# Mutational analysis of a nanobody against an FkbM family methyltransferase

Target, FkbM family methyltransferase from Azospirillaceae: MRRRLKKFVERLAGVRILRDVPGGMSLGADLAQWLPKLDVKVVFDVGANTGQSARAFASDFPSATIHSFEPGKAIFDQLVANVGQHPRVRCHQIAFGSAAGEHDFVVHKVLSHLAKAGEAPSGHPVEKVRVALLSEFCRQHAIERIGFLKIDTEGHDLEVLRGADEMLRDGRIDLVQVEAGMNPRNELHVPMERFKSFLEERGYLLFGIYEQKHEWSGEPQLRRADLTFLSPRIWQSPEMRWR
Starting nanobody: QVQLVESGGGSVQAGGSLRLSCAASGNTISNYGMGWFRQAPGKEREGVAALYSGSGNTYYADSVKGRFTVSLDNAKNTVYLQMNSLKPEDTALYYCAASTSYIRSASDLLTFTDYWGQGTQVTVSA

In silico complex, binder last:
């Protein structure tokens, strides 16, 4: 009766009904299960776009200050309009990378990105934006630790990590999330192997894989996923663990 | 890189007026939160006034409210500080400051200034 009712409701609603959220479906649920004593005080939302993630982070991490970074002026103005008045969100018109200075930024809506070395002209507008090293930004503004670093920079995520190298080696970033390319034909994202190699060299270990997206046109292979890594401070600490 | 150059400082008698200018180069200042700080001899640097780009919001320290006005001229890429009814206590080195952050409060301005000018001296004699 109850099993038949559950299956009936699932078919009617086009969903599955679960008693618990399975591992790998929700980062928040997995953190609550495995790291219930982890208290995230600072979130870096790199590539914040118009602030959808920043709003979610403010809800998911109620003790955190959310620093949202978006270098493009028009997009940044939308970010400020959407979340700039939130008491725990700070908006910054800065890109992060491995070399500080002014760099070309291609303006293409959600595909906006820092111009890559040797990139052919796209026909889209280009603006100069400030690029900083993440570790230097934190030093300048007395930010000693980051609880959660989310990076979504449309193919520049590894350069962001390179600019954070000092803090990564010191274990001052507790969680790192990157958007990774999951097959060799995905030319838009950095391959997962490069993130894994870079972060494991610094003592970080993979915690989970989220937001799995298959290829376009119904192809069955994975195109991209979000990879979340733990610092040595977290995975080596018995007091952070469940039980 | 943004460079900030202050001008308009000088000596004036109490009750007088001065207008400080801060010309920016390298990027459009409408992209930044802009502010003025001052430092008197033997004292810590303090925030004086700020202008938040895009919103029009302003901040003034209590000691200067009603006497000082901050404004922006986008065409000249210049921020101004109009200082009226000057007092000897206003004597200080005045700095222009710019932030690539959205500045909503005095603590934001103090925390997130990215670029500083060289300073311009204001001296108010009794």
């Amino acid at each position: 009766m109850r099993r038949r009712l559950k299956k009936f409701v699932e078919r009617l609603a086009g969903v599955r009904i679960l008693r618990d959220v399975p591992g790998g479906m929700s980062l928040g649920a997995d953190l609550a299960q495995w790291l219930p004593k982890l208290d995230v005080k600072v979130v870096f939302d790199v590539g914040a776009n118009t602030g959808q993630s920043a709003r979610a982070f403010a809800s998911d991490f109620p003790s955190a200050t959310i620093h949202s970074f978006e270098p493009g002026k028009a997009i940044f103005d939308q970010l400020v309009a959407n979340v700039g008045q939130h008491p725990r969100v700070r908006c910054h018109q800065i890109a992060f990378g491995s070399a500080a200075g002014e760099h070309d930024f291609v303006v293409h809506k959600v595909l906006s990105h820092l111009a890559k070395a040797g990139e052919a002209p796209s026909g889209h507008p280009v603006e100069k934006v400030r690029v900083a090293l993440l570790s230097e930004f934190c030093r300048q503004h007395a930010i000693e630790r980051i609880g959660f670093l989310k990076i979504d920079t449309e193919g520049h995520d590894l350069e962001v990590l390179r600019g954070a190298d000092e803090m990564l080696r010191d274990g001052r970033i507790d969680l790192v999330q990157v958007e990774a390319g999951m097959n060799p034909r995905n030319e838009l994202h950095v391959p997962m192997e490069r993130f894994k190699s870079f972060l494991e060299e610094r003592g970080y270990l993979l915690f989970g894989i989220y937001e799995q997206k298959h290829e376009w046109s119904g192809e069955p292979q994975l195109r991209r996923a979000d990879l979340t890594f733990l610092s040595p401070r977290i995975w080596q600490s018995p007091e952070m663990r469940w039980r | 890189q943004v460079q900030l150059v202050e001008s308009g400082g000088g000596s004036v008698q109490a009750g007088g007026s001065l207008r400080l200018s801060c010309a920016a180069s390298g990027n459009t200042i409408s992209n930044y939160g802009m502010g003025w700080f001052r430092q008197a001899p033997g004292k810590e640097r303090e925030g004086v006034a700020a202008l938040y780009s895009g919103s029009g919001n302003t901040y003034y320290a209590d000691s200067v409210k009603g006497r000082f006005t901050v404004s922006l001229d986008n065409a000249k890429n210049t921020v101004y500080l109009q200082m009226n009814s000057l007092k000897p206590e206003d004597t200080a080195l005045y700095y222009c400051a710019a932030s690539t952050s959205y500045i909503r409060s005095a603590s934001d301005l103090l925390t997130f200034t990215d670029y500083w000018g060289q300073g311009t001296q204001v001296t108010v004699s009794a």

Residues are numbered sequentially along each chain shown. These binding effects are computational predictions, structures included, and only experiments could confirm them.

The target site combines strand residues (H67, V89 to H92, I94, E102, K128 to R130), helix residues (K73, F76, D77, V80, F137, Q140, H141) and loop residues (G84 to P87, Q93, I143). It is rich in arginine and histidine, with hydrophobic patches between them. In the starting model, CDR3 of the nanobody makes nearly all the contacts. Its R104 hydrogen-bonds to the target backbone at G84, H86 and V89, D108 and D114 form salt bridges with R90 and R130, and F112 packs on H67, H92 and H141. In CDR1, N31 packs on K73. The starting nanobody is the first template; each mutant is compared with the current template and replaces it only if it ranks better.

## 1. S101K, D108Y, Y115W

This mutant combines three CDR3 mutations: S101K, D108Y and Y115W. It ranks far worse than the template, which is kept. In the template, S101 hydrogen-bonds to and packs on target H92, D108 forms a salt bridge with R90, and Y115 makes only slight contact with R130. The replacements have no reliably modelled position. Losing the negative charge opposite R90 may contribute, but the three mutations are not separated.

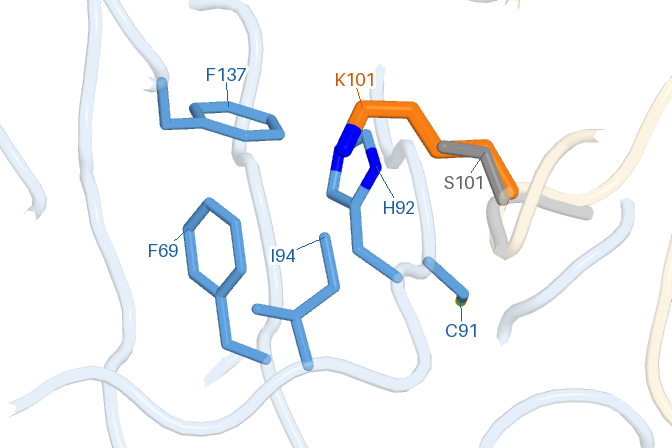
Close-up of S101K laid onto the template's pose, with the old side chain in gray, the new one in orange and target residues F69, C91, H92, I94 and F137 in blue. Throughout, dashed lines are the polar contacts of just the one model drawn; only those that persist from model to model count as bonds in the text.

## 2. R104T, F112Q, D114W

R104T, F112Q and D114W also fall in CDR3. The modelled interaction gets much weaker, and the template stays unchanged. There, R104 holds the target backbone at G84, H86 and V89, although its charge sits close to that of R90. F112 packs on H67, H92 and H141, while D114 contacts H141 and forms a salt bridge with R130. Tryptophan cannot replace the charge of D114, a probable part of the loss, though the other two mutations may matter as much.

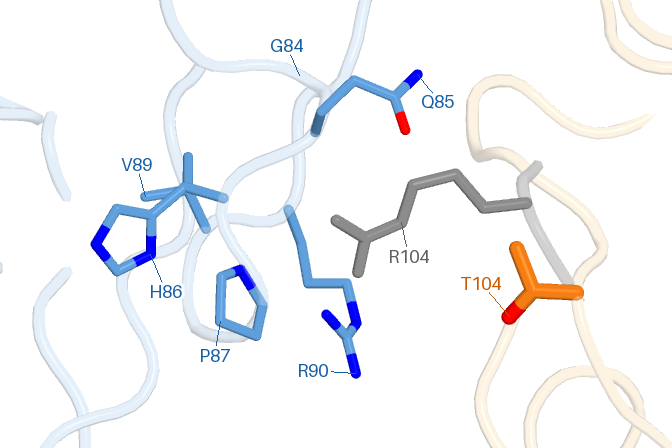
Close-up of R104T laid onto the template's pose, with target residues G84, Q85, H86, P87, V89 and R90.

## 3. R104N, F112R

The next mutant carries R104N and F112R. It is expected to be a far weaker binder, so the template remains. The contacts at stake are the hydrogen bonds from R104 to the target backbone and the packing of F112 on H67, H92 and H141. Neither new residue is placed with confidence. Arginine at 112 lacks an aromatic ring and brings positive charge towards a site already rich in arginine, which plausibly hurts. The effect of R104N cannot be told apart from it.

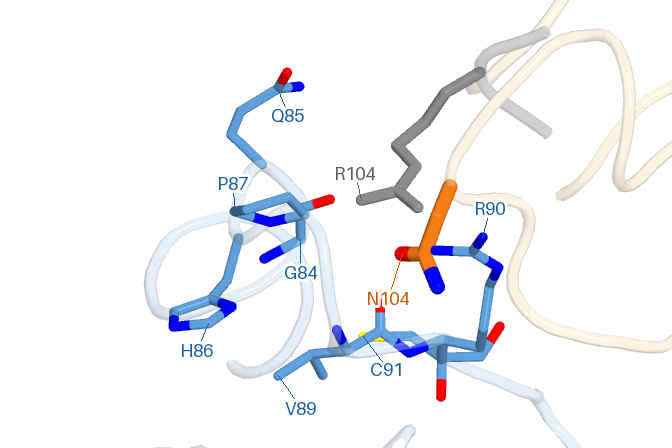
Close-up of R104N laid onto the template's pose, with target residues G84, Q85, H86, P87, V89, R90 and C91.

## 4. R104H, D108G, Y115K

Here R104H, D108G and Y115K are combined. The mutant ranks worse than the template, which is retained. R104 again stands to lose its hydrogen bonds to the backbone of G84, H86 and V89, and D108 its salt bridge with R90; Y115 has only a marginal contact with R130 to give up. Glycine has no side chain with which to pair with R90, a likely but unisolated factor.

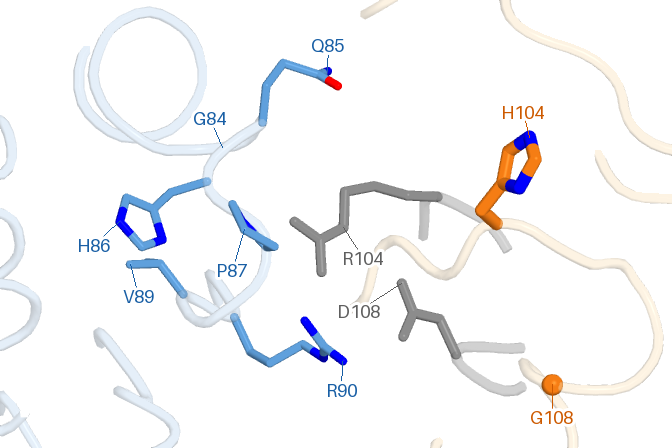
Close-up of R104H and D108G laid onto the template's pose, with target residues G84, Q85, H86, P87, V89 and R90.

## 5. D108T, D114G

D108T and D114G alter the two acidic residues of CDR3 that contact the target. The result is a large predicted loss, and the template is not replaced. In the template, D108 pairs with R90, and D114 pairs with R130 while hydrogen-bonding to H141. Both mutations remove a negative charge facing a target arginine, which probably explains much of the drop, although the mutant does not show which one matters more.

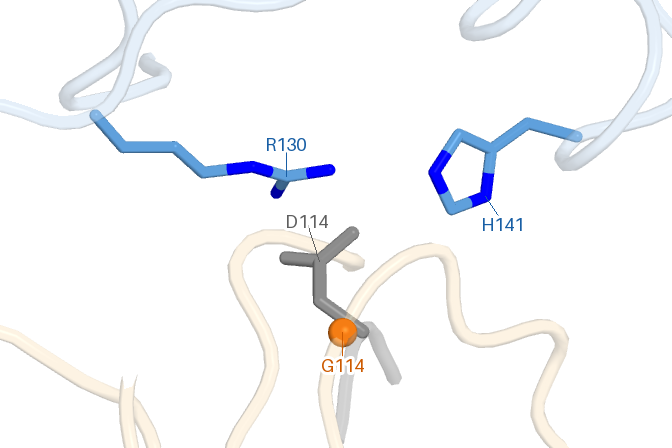
Close-up of D114G laid onto the template's pose, with target residues R130 and H141.

## 6. I29F, D108E

This mutant pairs I29F in CDR1 with D108E in CDR3. It ranks better and becomes the new template. E108 keeps the salt bridge with R90 and also packs on it, while R104 loses its hydrogen bond to the backbone of V89. Residue 29 has no steady target contact before or after the mutation. Glutamate preserves the negative charge on a longer side chain, which may suit R90, but a contribution from I29F cannot be excluded.

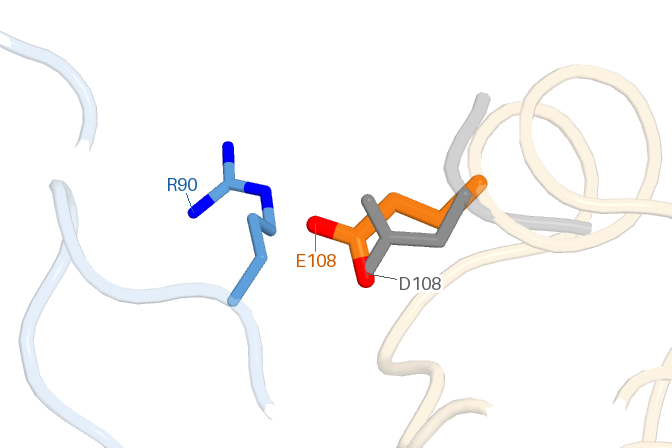
Close-up of D108E, with target residue R90.

## 7. T111V, T113E

T111V and T113E are tested together on the new template. The mutant is predicted to bind far more weakly and is not carried forward. T111 and T113 hydrogen-bond to H141 and Q140 of the target through their own backbones, not their side chains. Other side chains could in principle leave such bonds intact, so the contacts do not explain the size of the loss.

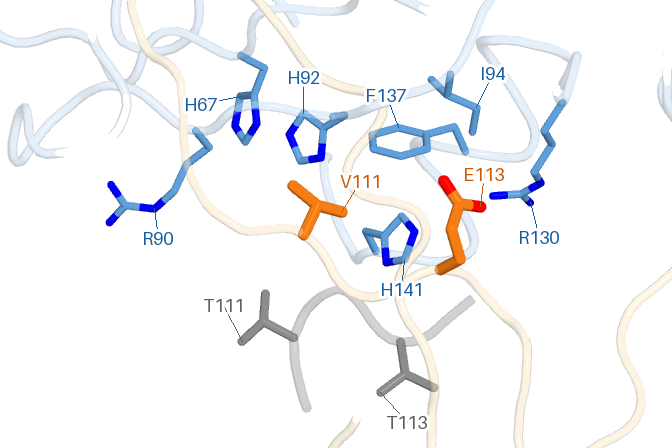
Close-up of T111V and T113E laid onto the template's pose, with target residues H67, R90, H92, I94, R130, F137 and H141.

## 8. S101D, T113S, Y115I

S101D, T113S and Y115I are introduced together. The mutant ranks far lower, leaving the template in place. S101 hydrogen-bonds to and packs on H92, T113 makes a backbone hydrogen bond to Q140, and Y115, in this template, both hydrogen-bonds to and packs on R130. Isoleucine has no polar group in its side chain to replace the tyrosine hydroxyl, one plausible cause among three mutations.

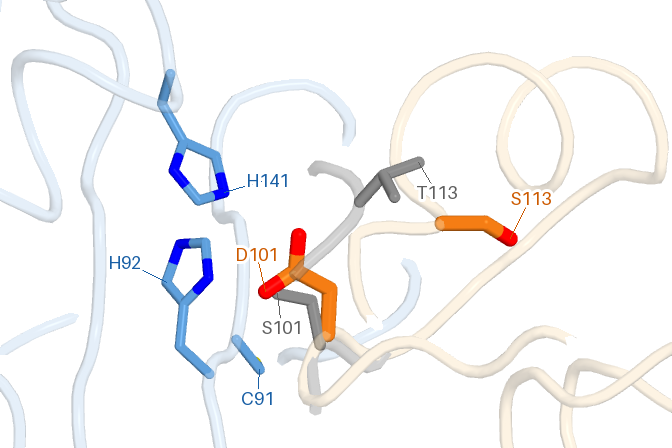
Close-up of S101D and T113S, with target residues C91, H92 and H141.

## 9. S101G, F112N

With S101G and F112N, the predicted interaction weakens greatly, and the template stands. S101 contributes its contacts with H92, and F112 packs on H67, R90, H92 and H141. The mutant's own contacts cannot be read with confidence. Asparagine is smaller than phenylalanine and not aromatic, so it likely fills this pocket of histidines poorly; glycine at 101 may add to the loss.

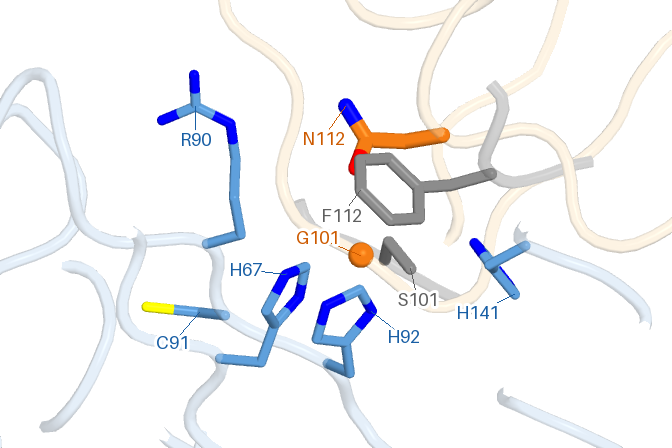
Close-up of S101G and F112N, with target residues H67, R90, C91, H92 and H141.

## 10. Y102P, R104Y, D114E

Y102P, R104Y and D114E change three contacting residues of CDR3. A large predicted loss follows, and the mutant is dropped. Y102 packs on V80 and G84, hydrogen-bonds to Q85 and shares a backbone-to-backbone hydrogen bond with C91. R104 holds the backbone of G84 and H86, and D114 bridges to R130. Proline lacks the ring and hydroxyl of tyrosine, which probably costs contacts. D114E keeps its charge, so its share in the loss is especially unclear.

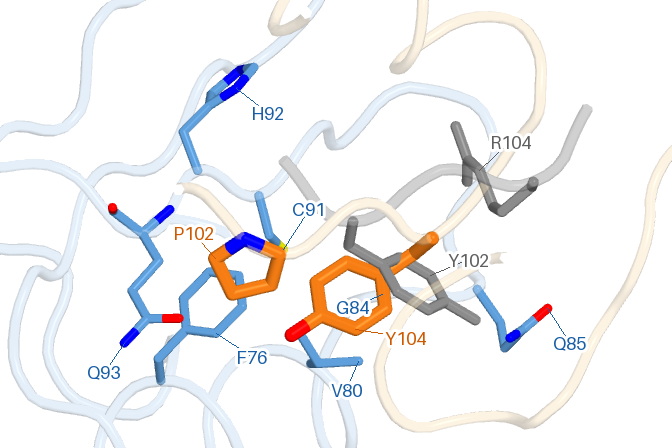
Close-up of Y102P and R104Y laid onto the template's pose, with target residues F76, V80, G84, Q85, C91, H92 and Q93.

## 11. Y52D, R104L

Y52D in CDR2 is joined by R104L in CDR3. This mutant, too, ranks far worse, and the template holds. Y52 only grazes F76 and V80, whereas R104 hydrogen-bonds to the backbone of G84 and H86. Leucine cannot make those hydrogen bonds with its side chain, the likelier source of the loss, though Y52D is not tested alone.

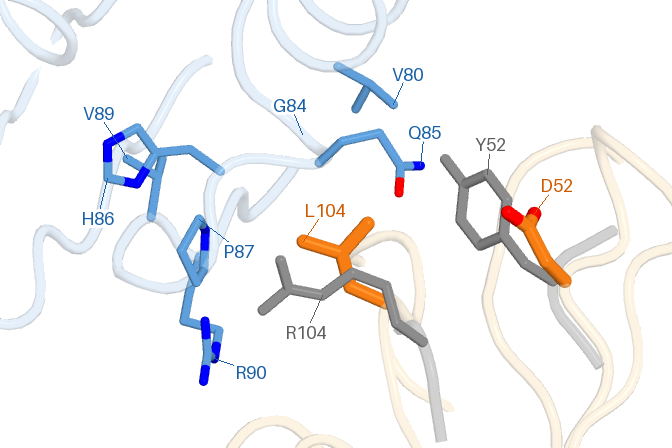
Close-up of Y52D and R104L laid onto the template's pose, with target residues V80, G84, Q85, H86, P87, V89 and R90.

## 12. G33A, F112W

G33A in CDR1 accompanies F112W in CDR3. The mutant is expected to be a stronger binder and becomes the template. W112 still packs on H67, H92 and H141, gives up R90, and reaches F137 and I143. Residue 33 has no steady contact with either side chain. The larger aromatic surface of tryptophan plausibly suits these histidines and hydrophobic residues, although G33A could also contribute.

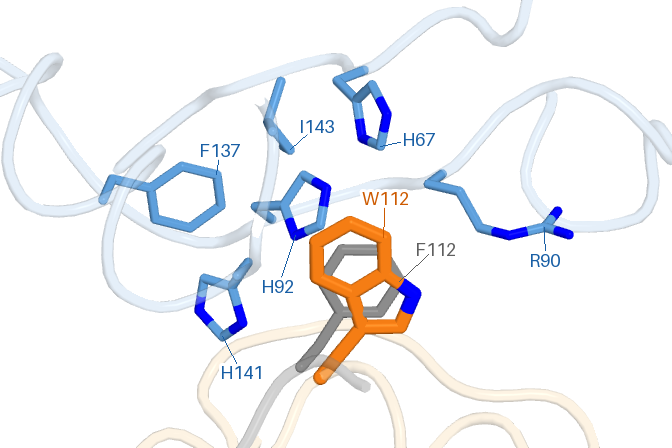
Close-up of F112W, with target residues H67, R90, H92, F137, H141 and I143.

## 13. T100S, A106V

T100S and A106V both lie in CDR3. Together they bring a predicted gain, and the mutant is the new template. S100 keeps the backbone-to-backbone hydrogen bond with Q93 and the hydrogen bond to R130, and now packs on I94. Position 106 has no steady target contact. Serine retains the hydroxyl of threonine, consistent with the preserved polar contact, but the source of the gain remains uncertain.

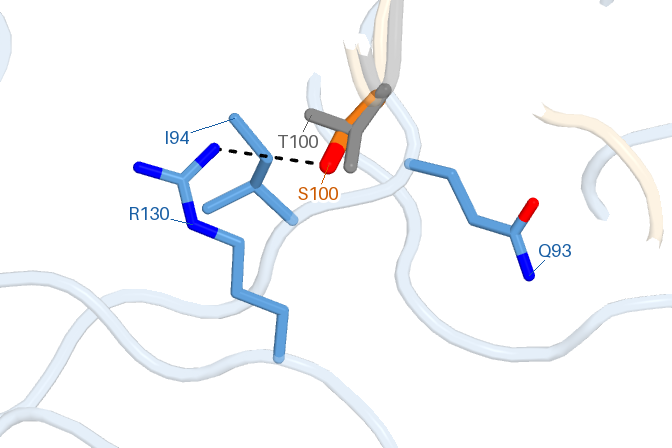
Close-up of T100S, with target residues Q93, I94 and R130.

## 14. Y52L, G54S, T111I

Y52L and G54S in CDR2 are combined with T111I in CDR3. The mutant ranks better and replaces the template. L52 loses the faint contact with F76 and V80, S54 gains a hydrogen bond to D77, and I111 keeps its backbone hydrogen bond to H141. Elsewhere, F29 now packs on E102 and Y32 on F76, while N31 loses its hydrogen bond to D77. The polar side chain of serine plausibly suits acidic D77, but no single mutation can be credited.

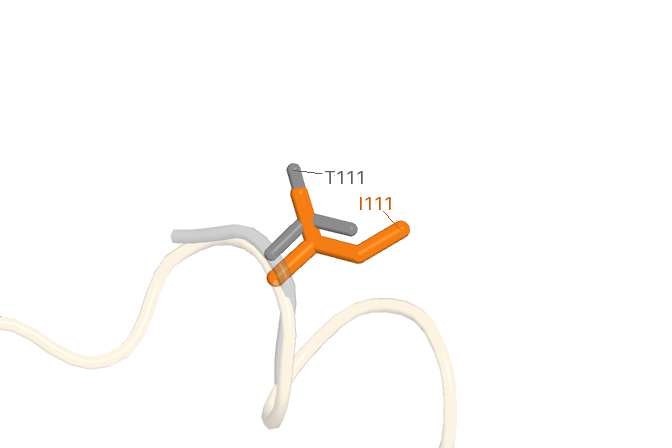
Close-up of T111I, with no target residue close enough to be drawn.

## Final design

The last mutant is the best design overall and ranks far better than the starting nanobody, with a confidently modelled interface. It carries I29F, G33A, Y52L, G54S, T100S, A106V, D108E, T111I and F112W.

Final nanobody: QVQLVESGGGSVQAGGSLRLSCAASGNTFSNYAMGWFRQAPGKEREGVAALLSSSGNTYYADSVKGRFTVSLDNAKNTVYLQMNSLKPEDTALYYCAASSSYIRSVSELLIWTDYWGQGTQVTVSA

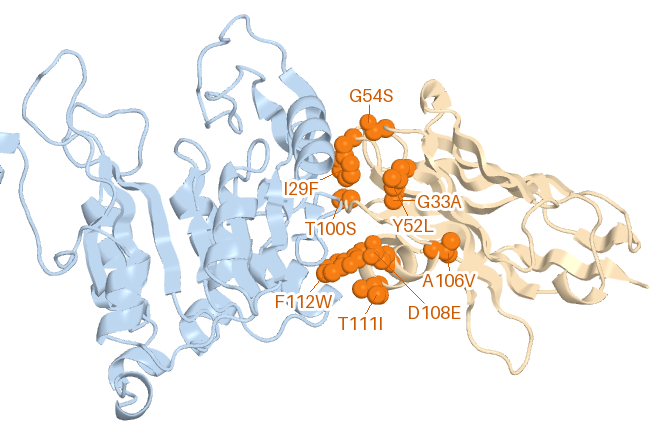
The whole final complex, with the target in pale blue, the binder in pale orange and the side chains that differ from the start as orange spheres.

## What this target wants from a binder

The predictions favor a CDR3-centered interface that answers the target's arginines and histidines with acidic, aromatic and small polar side chains. At 112, a large aromatic residue is preferred: tryptophan appears in a gain, while glutamine, arginine and asparagine all appear in losses. At 114, aspartate is best kept opposite R130, since tryptophan, glycine and even glutamate occur only in weaker mutants. An acidic residue is also favored at 108, with glutamate the better-ranked choice, although its contact with R90 is no longer listed in the final interface.

R104 is worth keeping for its hold on the target backbone, despite its closeness to R90; threonine, asparagine, histidine, tyrosine and leucine all accompany losses. Y102, S101 and Y115 also merit conservation, and small hydroxyl residues suit 100 and, more tentatively, 54, near D77. Positions 111 and 113 contact the target through their backbones, so their side-chain preferences are harder to read: isoleucine is accepted at 111, while valine there and glutamate or serine at 113 appear only in losing combinations.

The predictions advise against removing the acidic charges, adding positive charge at 112 or trimming its aromatic ring. Because every mutant combines mutations, these remain preferences to test singly, not proven rules.